# A minibinder against a Chitinophagaceae lipopolysaccharide-assembly protein

The binder covers a long loop on its target, the helix that follows it, and a small patch of a second helix. The target is a lipopolysaccharide-assembly protein from Chitinophagaceae, possibly a single domain of it, and the 85-residue binder meets it with helices 1 and 3.

Target sequence: MLSTGCGIYTTKDVSIDYSKVKTVRIGFIQNKASYINPQLSPRLTDNIQQKVVQFTKLKRVDTDDAHYQIDGYINGYNVTTSGVAGQQAVTNRLTVAVHITFKNTVESDTKEFDISRDFDFPATQSLNQAETQLLESIVRNLTDEIFNRVFSNW

Starting design: DLHIKRVLKYLLKEGQKYHQQVNQGNLTIEKAEQALKDISGLIELIQEQKKLVKSSRDLAMLENFEKFYKFAKKMYQEKLAELKQ

All structures and outcomes here come from comparing computed models of the interface, not from measurement. Each mutant makes one or two swaps in the working design, the best binder so far, and is judged against it.

## The two contact helices

Binder Met61 rests on target Phe28, and binder Phe68 on target Tyr35 and Pro38. Is predicted binding worse or better with p.Met61Val/p.Phe68Glu?

Prediction: Far worse, with no reliable placement of the binder. A charge on this nonpolar patch is probably costly, but either swap could be responsible.

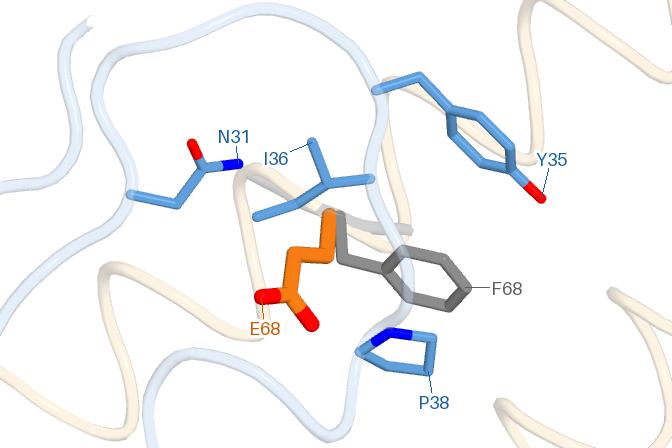
Swap p.Phe68Glu on the earlier pose, with the old side chain gray, the new one orange, and target Asn31, Tyr35, Ile36 and Pro38 blue. The close-ups each come from a single predicted structure, whose polar contacts are dashed; the description keeps to bonds found in a majority of the models.

Binder Asn23 touches target Asn128, while binder Arg57 forms a salt bridge with target Asp46 and a hydrogen bond with Gln49, near target Arg60. Does modelled binding go down after p.Asn23Thr/p.Arg57Glu?

Prediction: Yes, sharply, and the pose is uncertain. Glutamate may repel target Asp46, though its effect is not isolated.

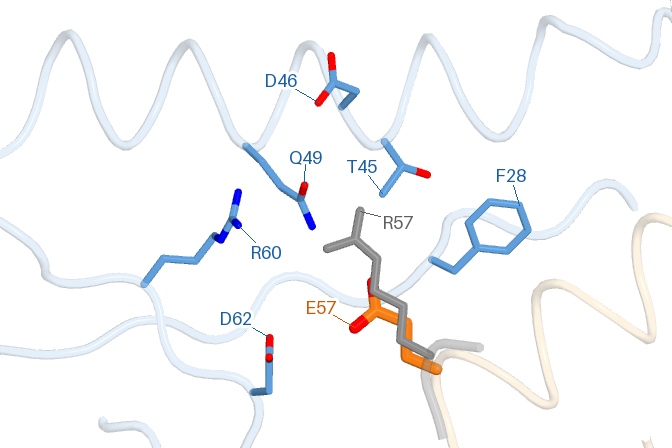
Swap p.Arg57Glu near target Asp46, Gln49 and Arg60.

## Around the target's loop

Binder His19 hydrogen-bonds to target Tyr35, Asn128 and Glu131 and lies against Tyr35, Asn37 and Pro38. Is the target expected to be bound less tightly after p.His19Arg?

Prediction: Yes, much less tightly. No dependable pose emerges. Arginine may be too long to bridge the target's loop and helix as the compact ring does.

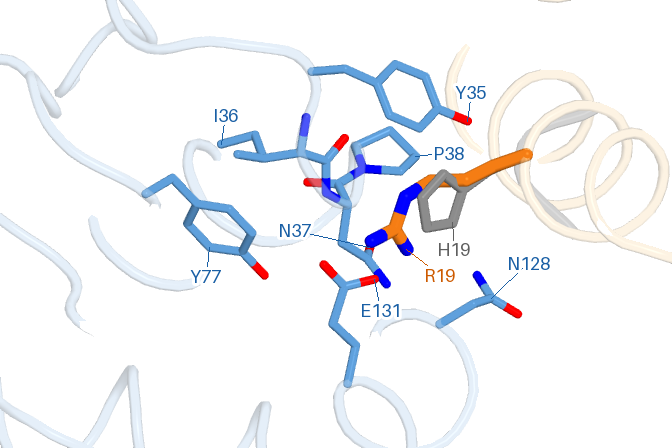
Swap p.His19Arg on the earlier pose, near target Tyr35, Asn128 and Glu131.

Binder Gln16 grazes target Asn37, Pro38 and Gln39, and binder Lys67 hydrogen-bonds to the backbone of target Asn31. Is predicted binding worse or better with p.Gln16His/p.Lys67Ile?

Prediction: Far worse, with no settled pose. Isoleucine's side chain cannot make that hydrogen bond, which may explain part of the loss.

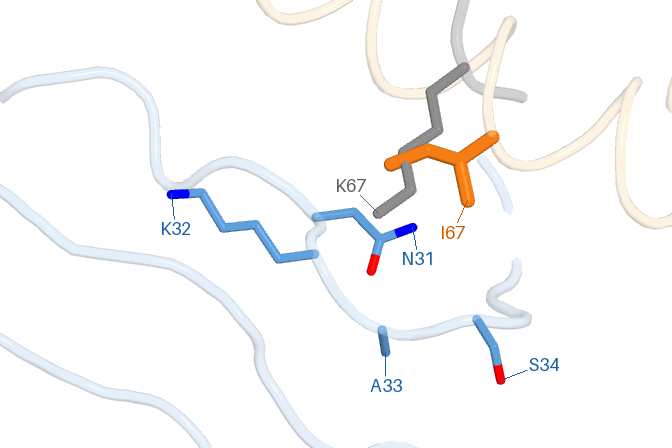
Swap p.Lys67Ile beside target Asn31 to Ser34.

Binder His19 links target Tyr35 and Glu131, while binder Gln20 only brushes target Asn128. Does modelled binding fall after p.His19Gln/p.Gln20Thr?

Prediction: Yes, steeply, leaving the placement unclear. Glutamine can hydrogen-bond but may not pack like a ring, and the threonine could also contribute.

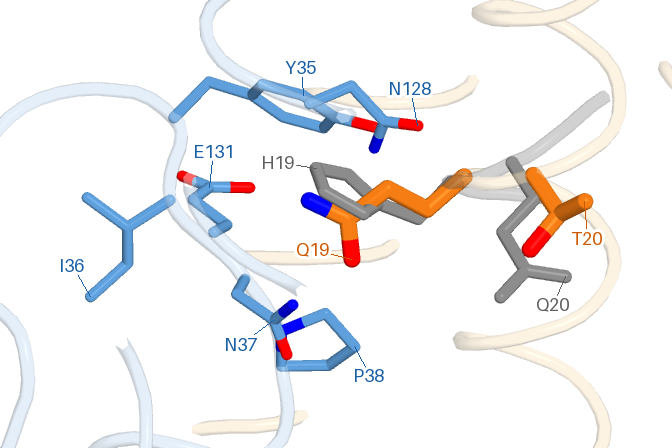
Swaps p.His19Gln/p.Gln20Thr on the earlier pose, near target Tyr35 and Asn128.

Binder Gly15 makes faint contact with target Pro38. Is the target expected to be held less tightly after p.Gly15Ile?

Prediction: Yes, far less tightly, and without a trustworthy pose. Glycine probably allows a close approach that a side chain would block.

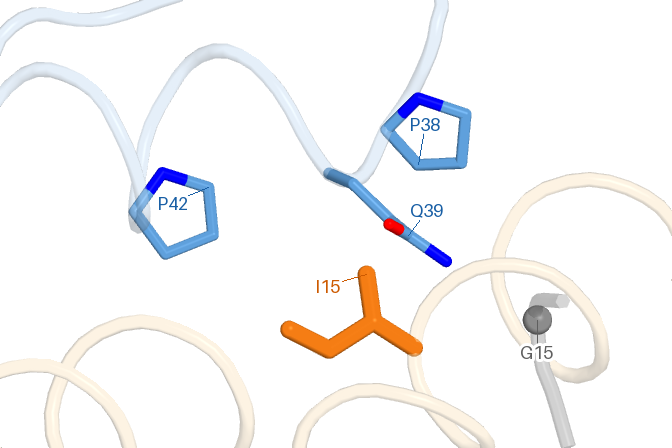
Swap p.Gly15Ile near target Pro38, Gln39 and Pro42.

Binder Gly15 skims target Pro38, and binder Phe68 covers that proline and target Tyr35. Is predicted binding worse or better with p.Gly15Asn/p.Phe68Tyr?

Prediction: Far worse, and the pose is unresolved. Both swaps add bulk near the proline, so crowding is plausible.

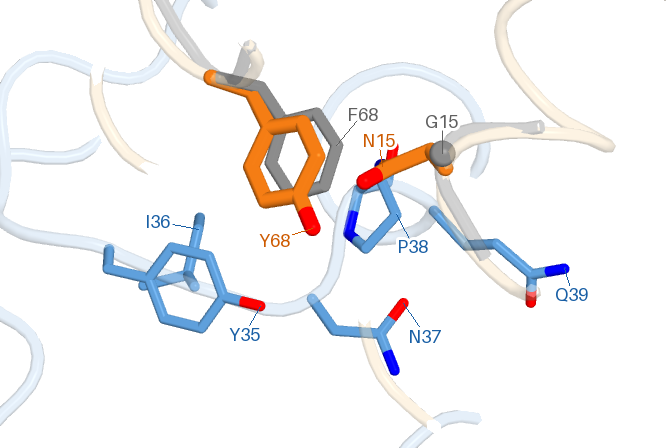
Swaps p.Gly15Asn/p.Phe68Tyr on the earlier pose, beside target Tyr35 to Gln39.

Binder Leu12 leans on target Gln39, and binder His19 hydrogen-bonds to target Tyr35, Asn128 and Glu131. Does modelled binding drop after p.Leu12His/p.His19Leu?

Prediction: Yes, greatly, with no reliable pose. Leucine cannot replace histidine's hydrogen bonds, although the other swap may matter too.

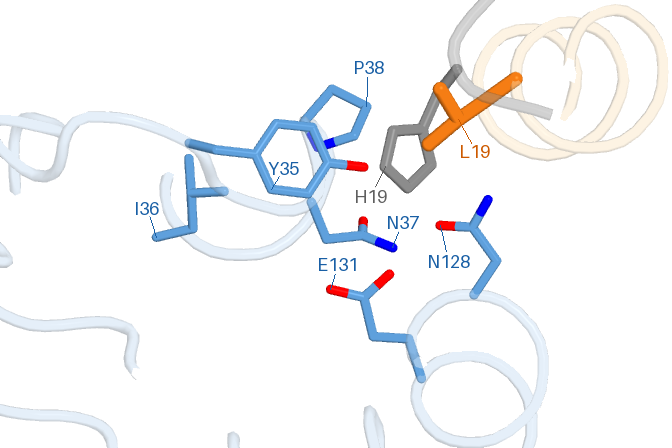
Swap p.His19Leu near target Tyr35, Asn128 and Glu131.

Binder Leu12 offers target Gln39 a nonpolar surface. Is the target expected to be bound less tightly after p.Leu12Asn?

Prediction: Yes, much less tightly. The binder's placement is uncertain, but the loss suggests that a polar side chain substitutes poorly for leucine's packing.

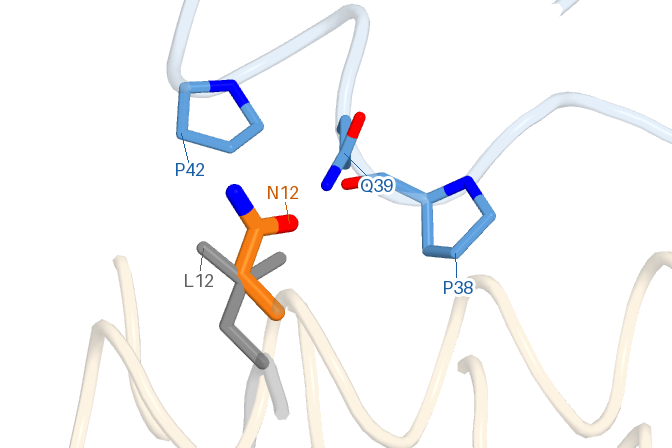
Swap p.Leu12Asn near target Pro38, Gln39 and Pro42.

Binder Gln20 and Val22 only just reach target Asn128 and Tyr35, respectively. Is predicted binding worse or better with p.Gln20Ser/p.Val22Lys?

Prediction: Far worse, with no clear pose. Such light contacts do not explain the result.

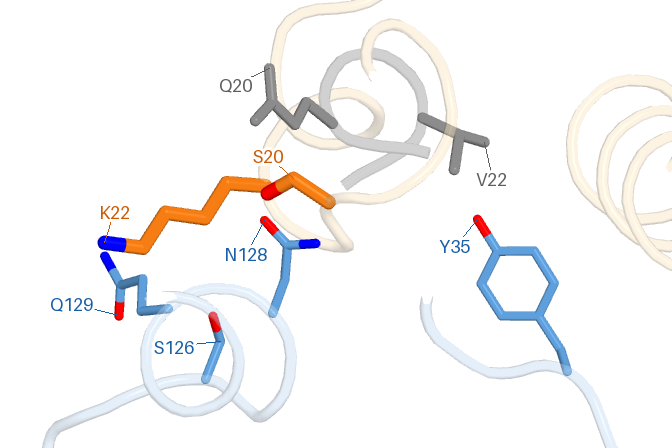
Swaps p.Gln20Ser/p.Val22Lys on the earlier pose, near target Tyr35 and Asn128.

## Along binder helix 3

Binder Met61 lies against the ring of target Phe28. Does modelled binding go down after p.Met61Leu?

Prediction: Yes, a long way, and no firm pose remains. Leucine is also hydrophobic, so its branched shape may be the problem.

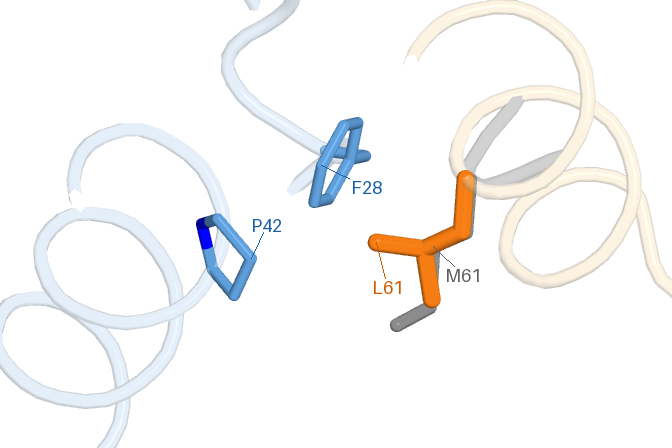
Swap p.Met61Leu on the earlier pose, near target Phe28 and Pro42.

At that same contact with target Phe28, is the target expected to be held less tightly after p.Met61Phe?

Prediction: Yes, far less tightly, again without a dependable pose. Together with leucine and valine, this suggests that the site suits a flexible, unbranched chain. The working design is still the starting one.

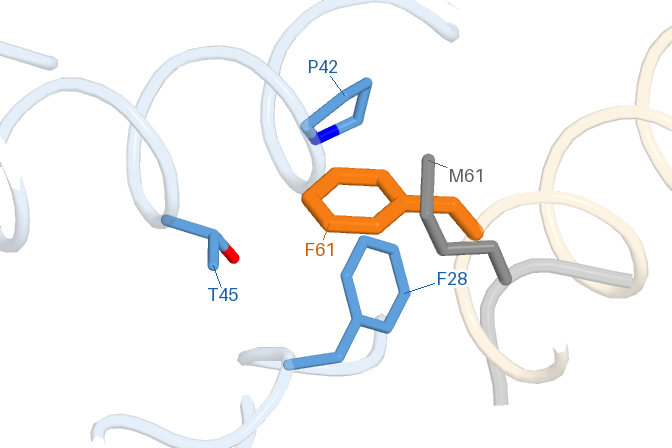
Swap p.Met61Phe near target Phe28, Pro42 and Thr45.

Binder Phe71 sits against target Tyr35. Is predicted binding worse or better with p.Phe71Gln?

Prediction: Better, and the swap enters the working design. Glutamine keeps the tyrosine contact, and binder Asn64 now touches target Gln30. A polar side chain may suit this edge of the loop better.

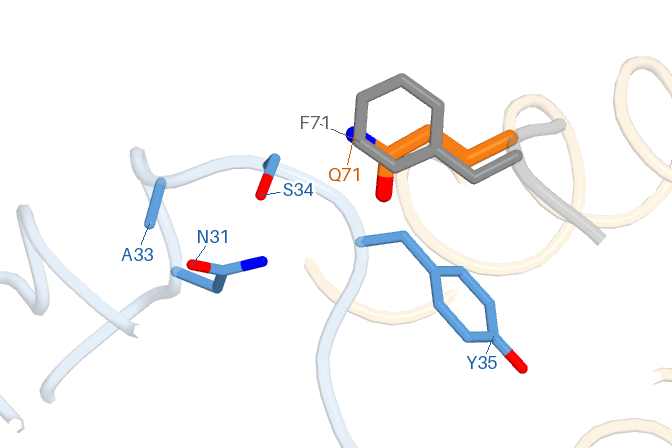
Swap p.Phe71Gln near target Asn31, Ala33, Ser34 and Tyr35.

In this working design, binder Arg57 hydrogen-bonds to target Gln49 near the like-charged target Arg60, and binder Lys67 bonds to the backbone of target Asn31 and Ala33. Does modelled binding fall after p.Arg57Tyr/p.Lys67Asn?

Prediction: No, it rises greatly, and both swaps are kept. Tyr57 retains the Gln49 bond and packs against target Gly27, Phe28 and Thr45, while Asn67 keeps only the Asn31 bond. Binder Glu63 and Asn64 gain hydrogen bonds to target Gln30 and Ser41, respectively. Added packing and relief of repulsion probably help, but neither swap is tested alone.

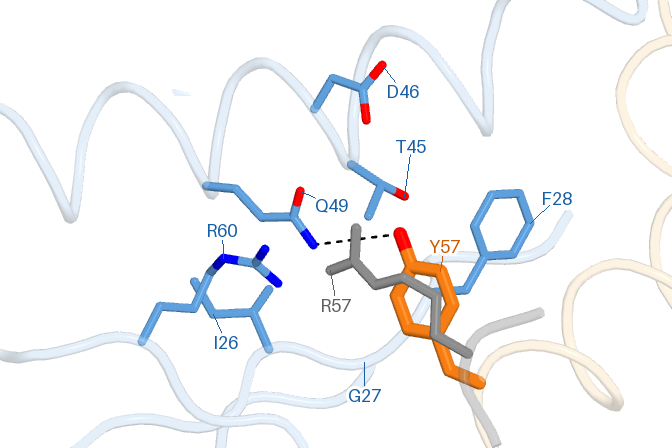
Swap p.Arg57Tyr near target Gly27, Phe28, Thr45, Gln49 and Arg60.

## Where both helices meet the loop

Binder His19 still hydrogen-bonds to target Tyr35, Asn128 and Glu131. Is the target expected to be bound less tightly after p.His19Ile?

Prediction: Yes, less tightly, so histidine stays. Binder Ile19, Phe68 and Met75 now meet target Ile36, and binder Phe65 reaches target Pro42. However, binder Phe68 and Gln71 leave target Tyr35, and binder Asn23 leaves target Asn128. The new nonpolar contacts apparently cannot repay the lost bonds and packing.

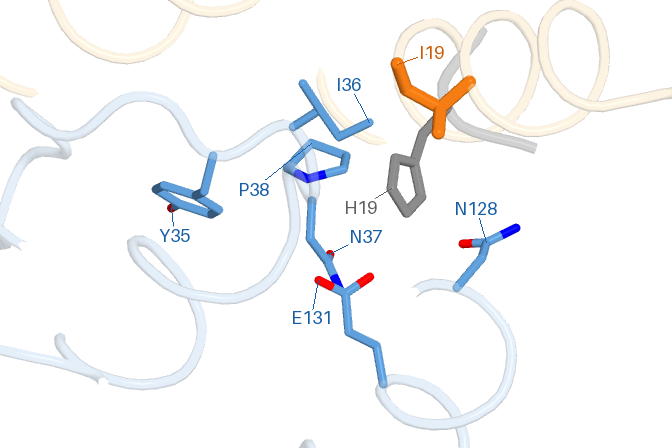
Swap p.His19Ile near target Tyr35, Ile36, Asn128 and Glu131.

Binder Gln16 now rests on target Gln39, and binder Asn67 bonds to the backbone of target Asn31. Is predicted binding worse or better with p.Gln16Val/p.Asn67Arg?

Prediction: Better, and both swaps are carried forward. Both contacts persist. Arg67 adds a hydrogen bond to target Gln30 and lies along target Lys32 and Ile36, despite the lysine's like charge. Binder Ala60 gains contact with target Gln30, binder Phe68 with target Ile36, and binder Gln71 bonds to the backbone of target Ser34. This broader hold may outweigh what binder Leu12 loses with target Pro38, and binder His19 with target Asn37 and Asn128. Each swap's share is unknown.

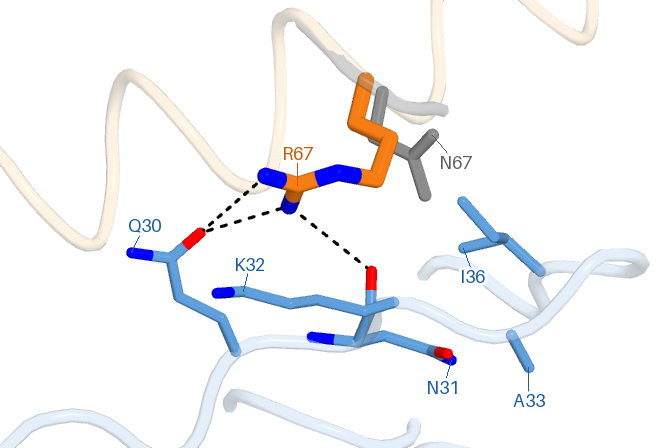
Swap p.Asn67Arg near target Gln30, Asn31, Lys32 and Ile36.

Binder His19 now bonds to target Tyr35 and Glu131. Binder Gln71 bonds to the backbone of target Ser34 and Ile36 and touches Tyr35. Does modelled binding drop after p.His19Arg/p.Gln71Met?

Prediction: Yes, it drops, and neither swap is kept. Arg19 forms a salt bridge with target Glu131 and bonds to the Tyr35 backbone. Met71 touches target Ser34 and Tyr35 but makes no backbone bonds. Losing those bonds, the histidine ring, or both probably outweighs the gains.

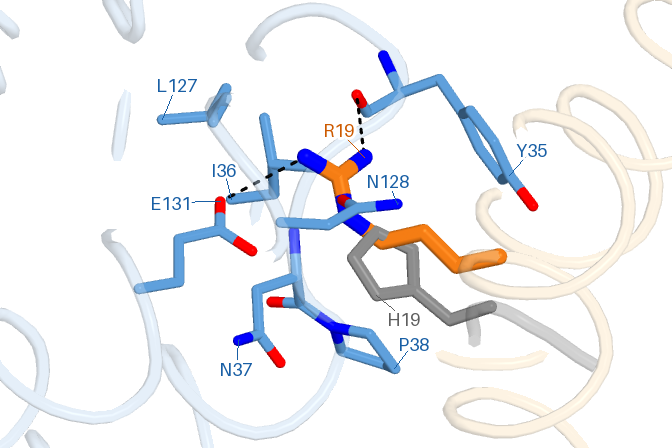
Swap p.His19Arg near target Tyr35, Ile36, Asn37 and Glu131.

## The whole interface

The best design in the series carries p.Gln16Val/p.Arg57Tyr/p.Lys67Arg/p.Phe71Gln. It is predicted to bind far better than the start, with a confidently modelled interface.

Final design: DLHIKRVLKYLLKEGVKYHQQVNQGNLTIEKAEQALKDISGLIELIQEQKKLVKSSYDLAMLENFERFYKQAKKMYQEKLAELKQ

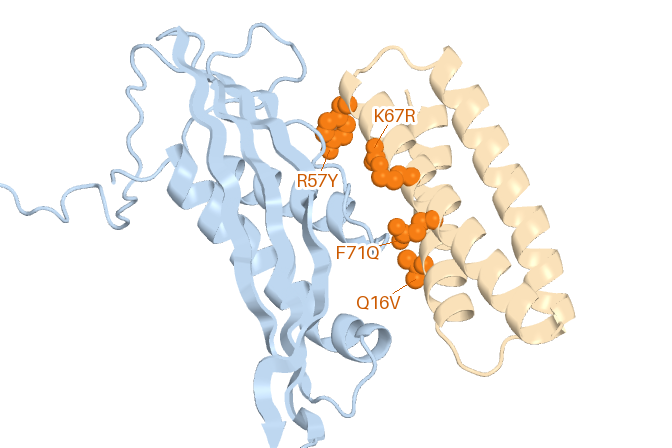
The final complex, with the target pale blue, the binder pale orange, and side chains that differ from the start as orange spheres.

On binder helix 1, the predictions favor nonpolar Leu12 against target Gln39, no side chain at position 15, and His19 bridging target Tyr35 and Glu131. On helix 3, they favor flexible Met61 on target Phe28, and polar Gln71 within reach of the loop's backbone, to which binder Asn64 also bonds.

With support only from paired swaps, they also favor binder Val16 beside target Gln39, aromatic Tyr57 and Phe68 over target Phe28 and Pro38, respectively, and a long hydrogen-bond donor at binder position 67. They argue against replacing the binder's His19, adding bulk at 15, making 12 polar or putting branched or aromatic side chains at 61, and less certainly against acidic residues at 57 and 68.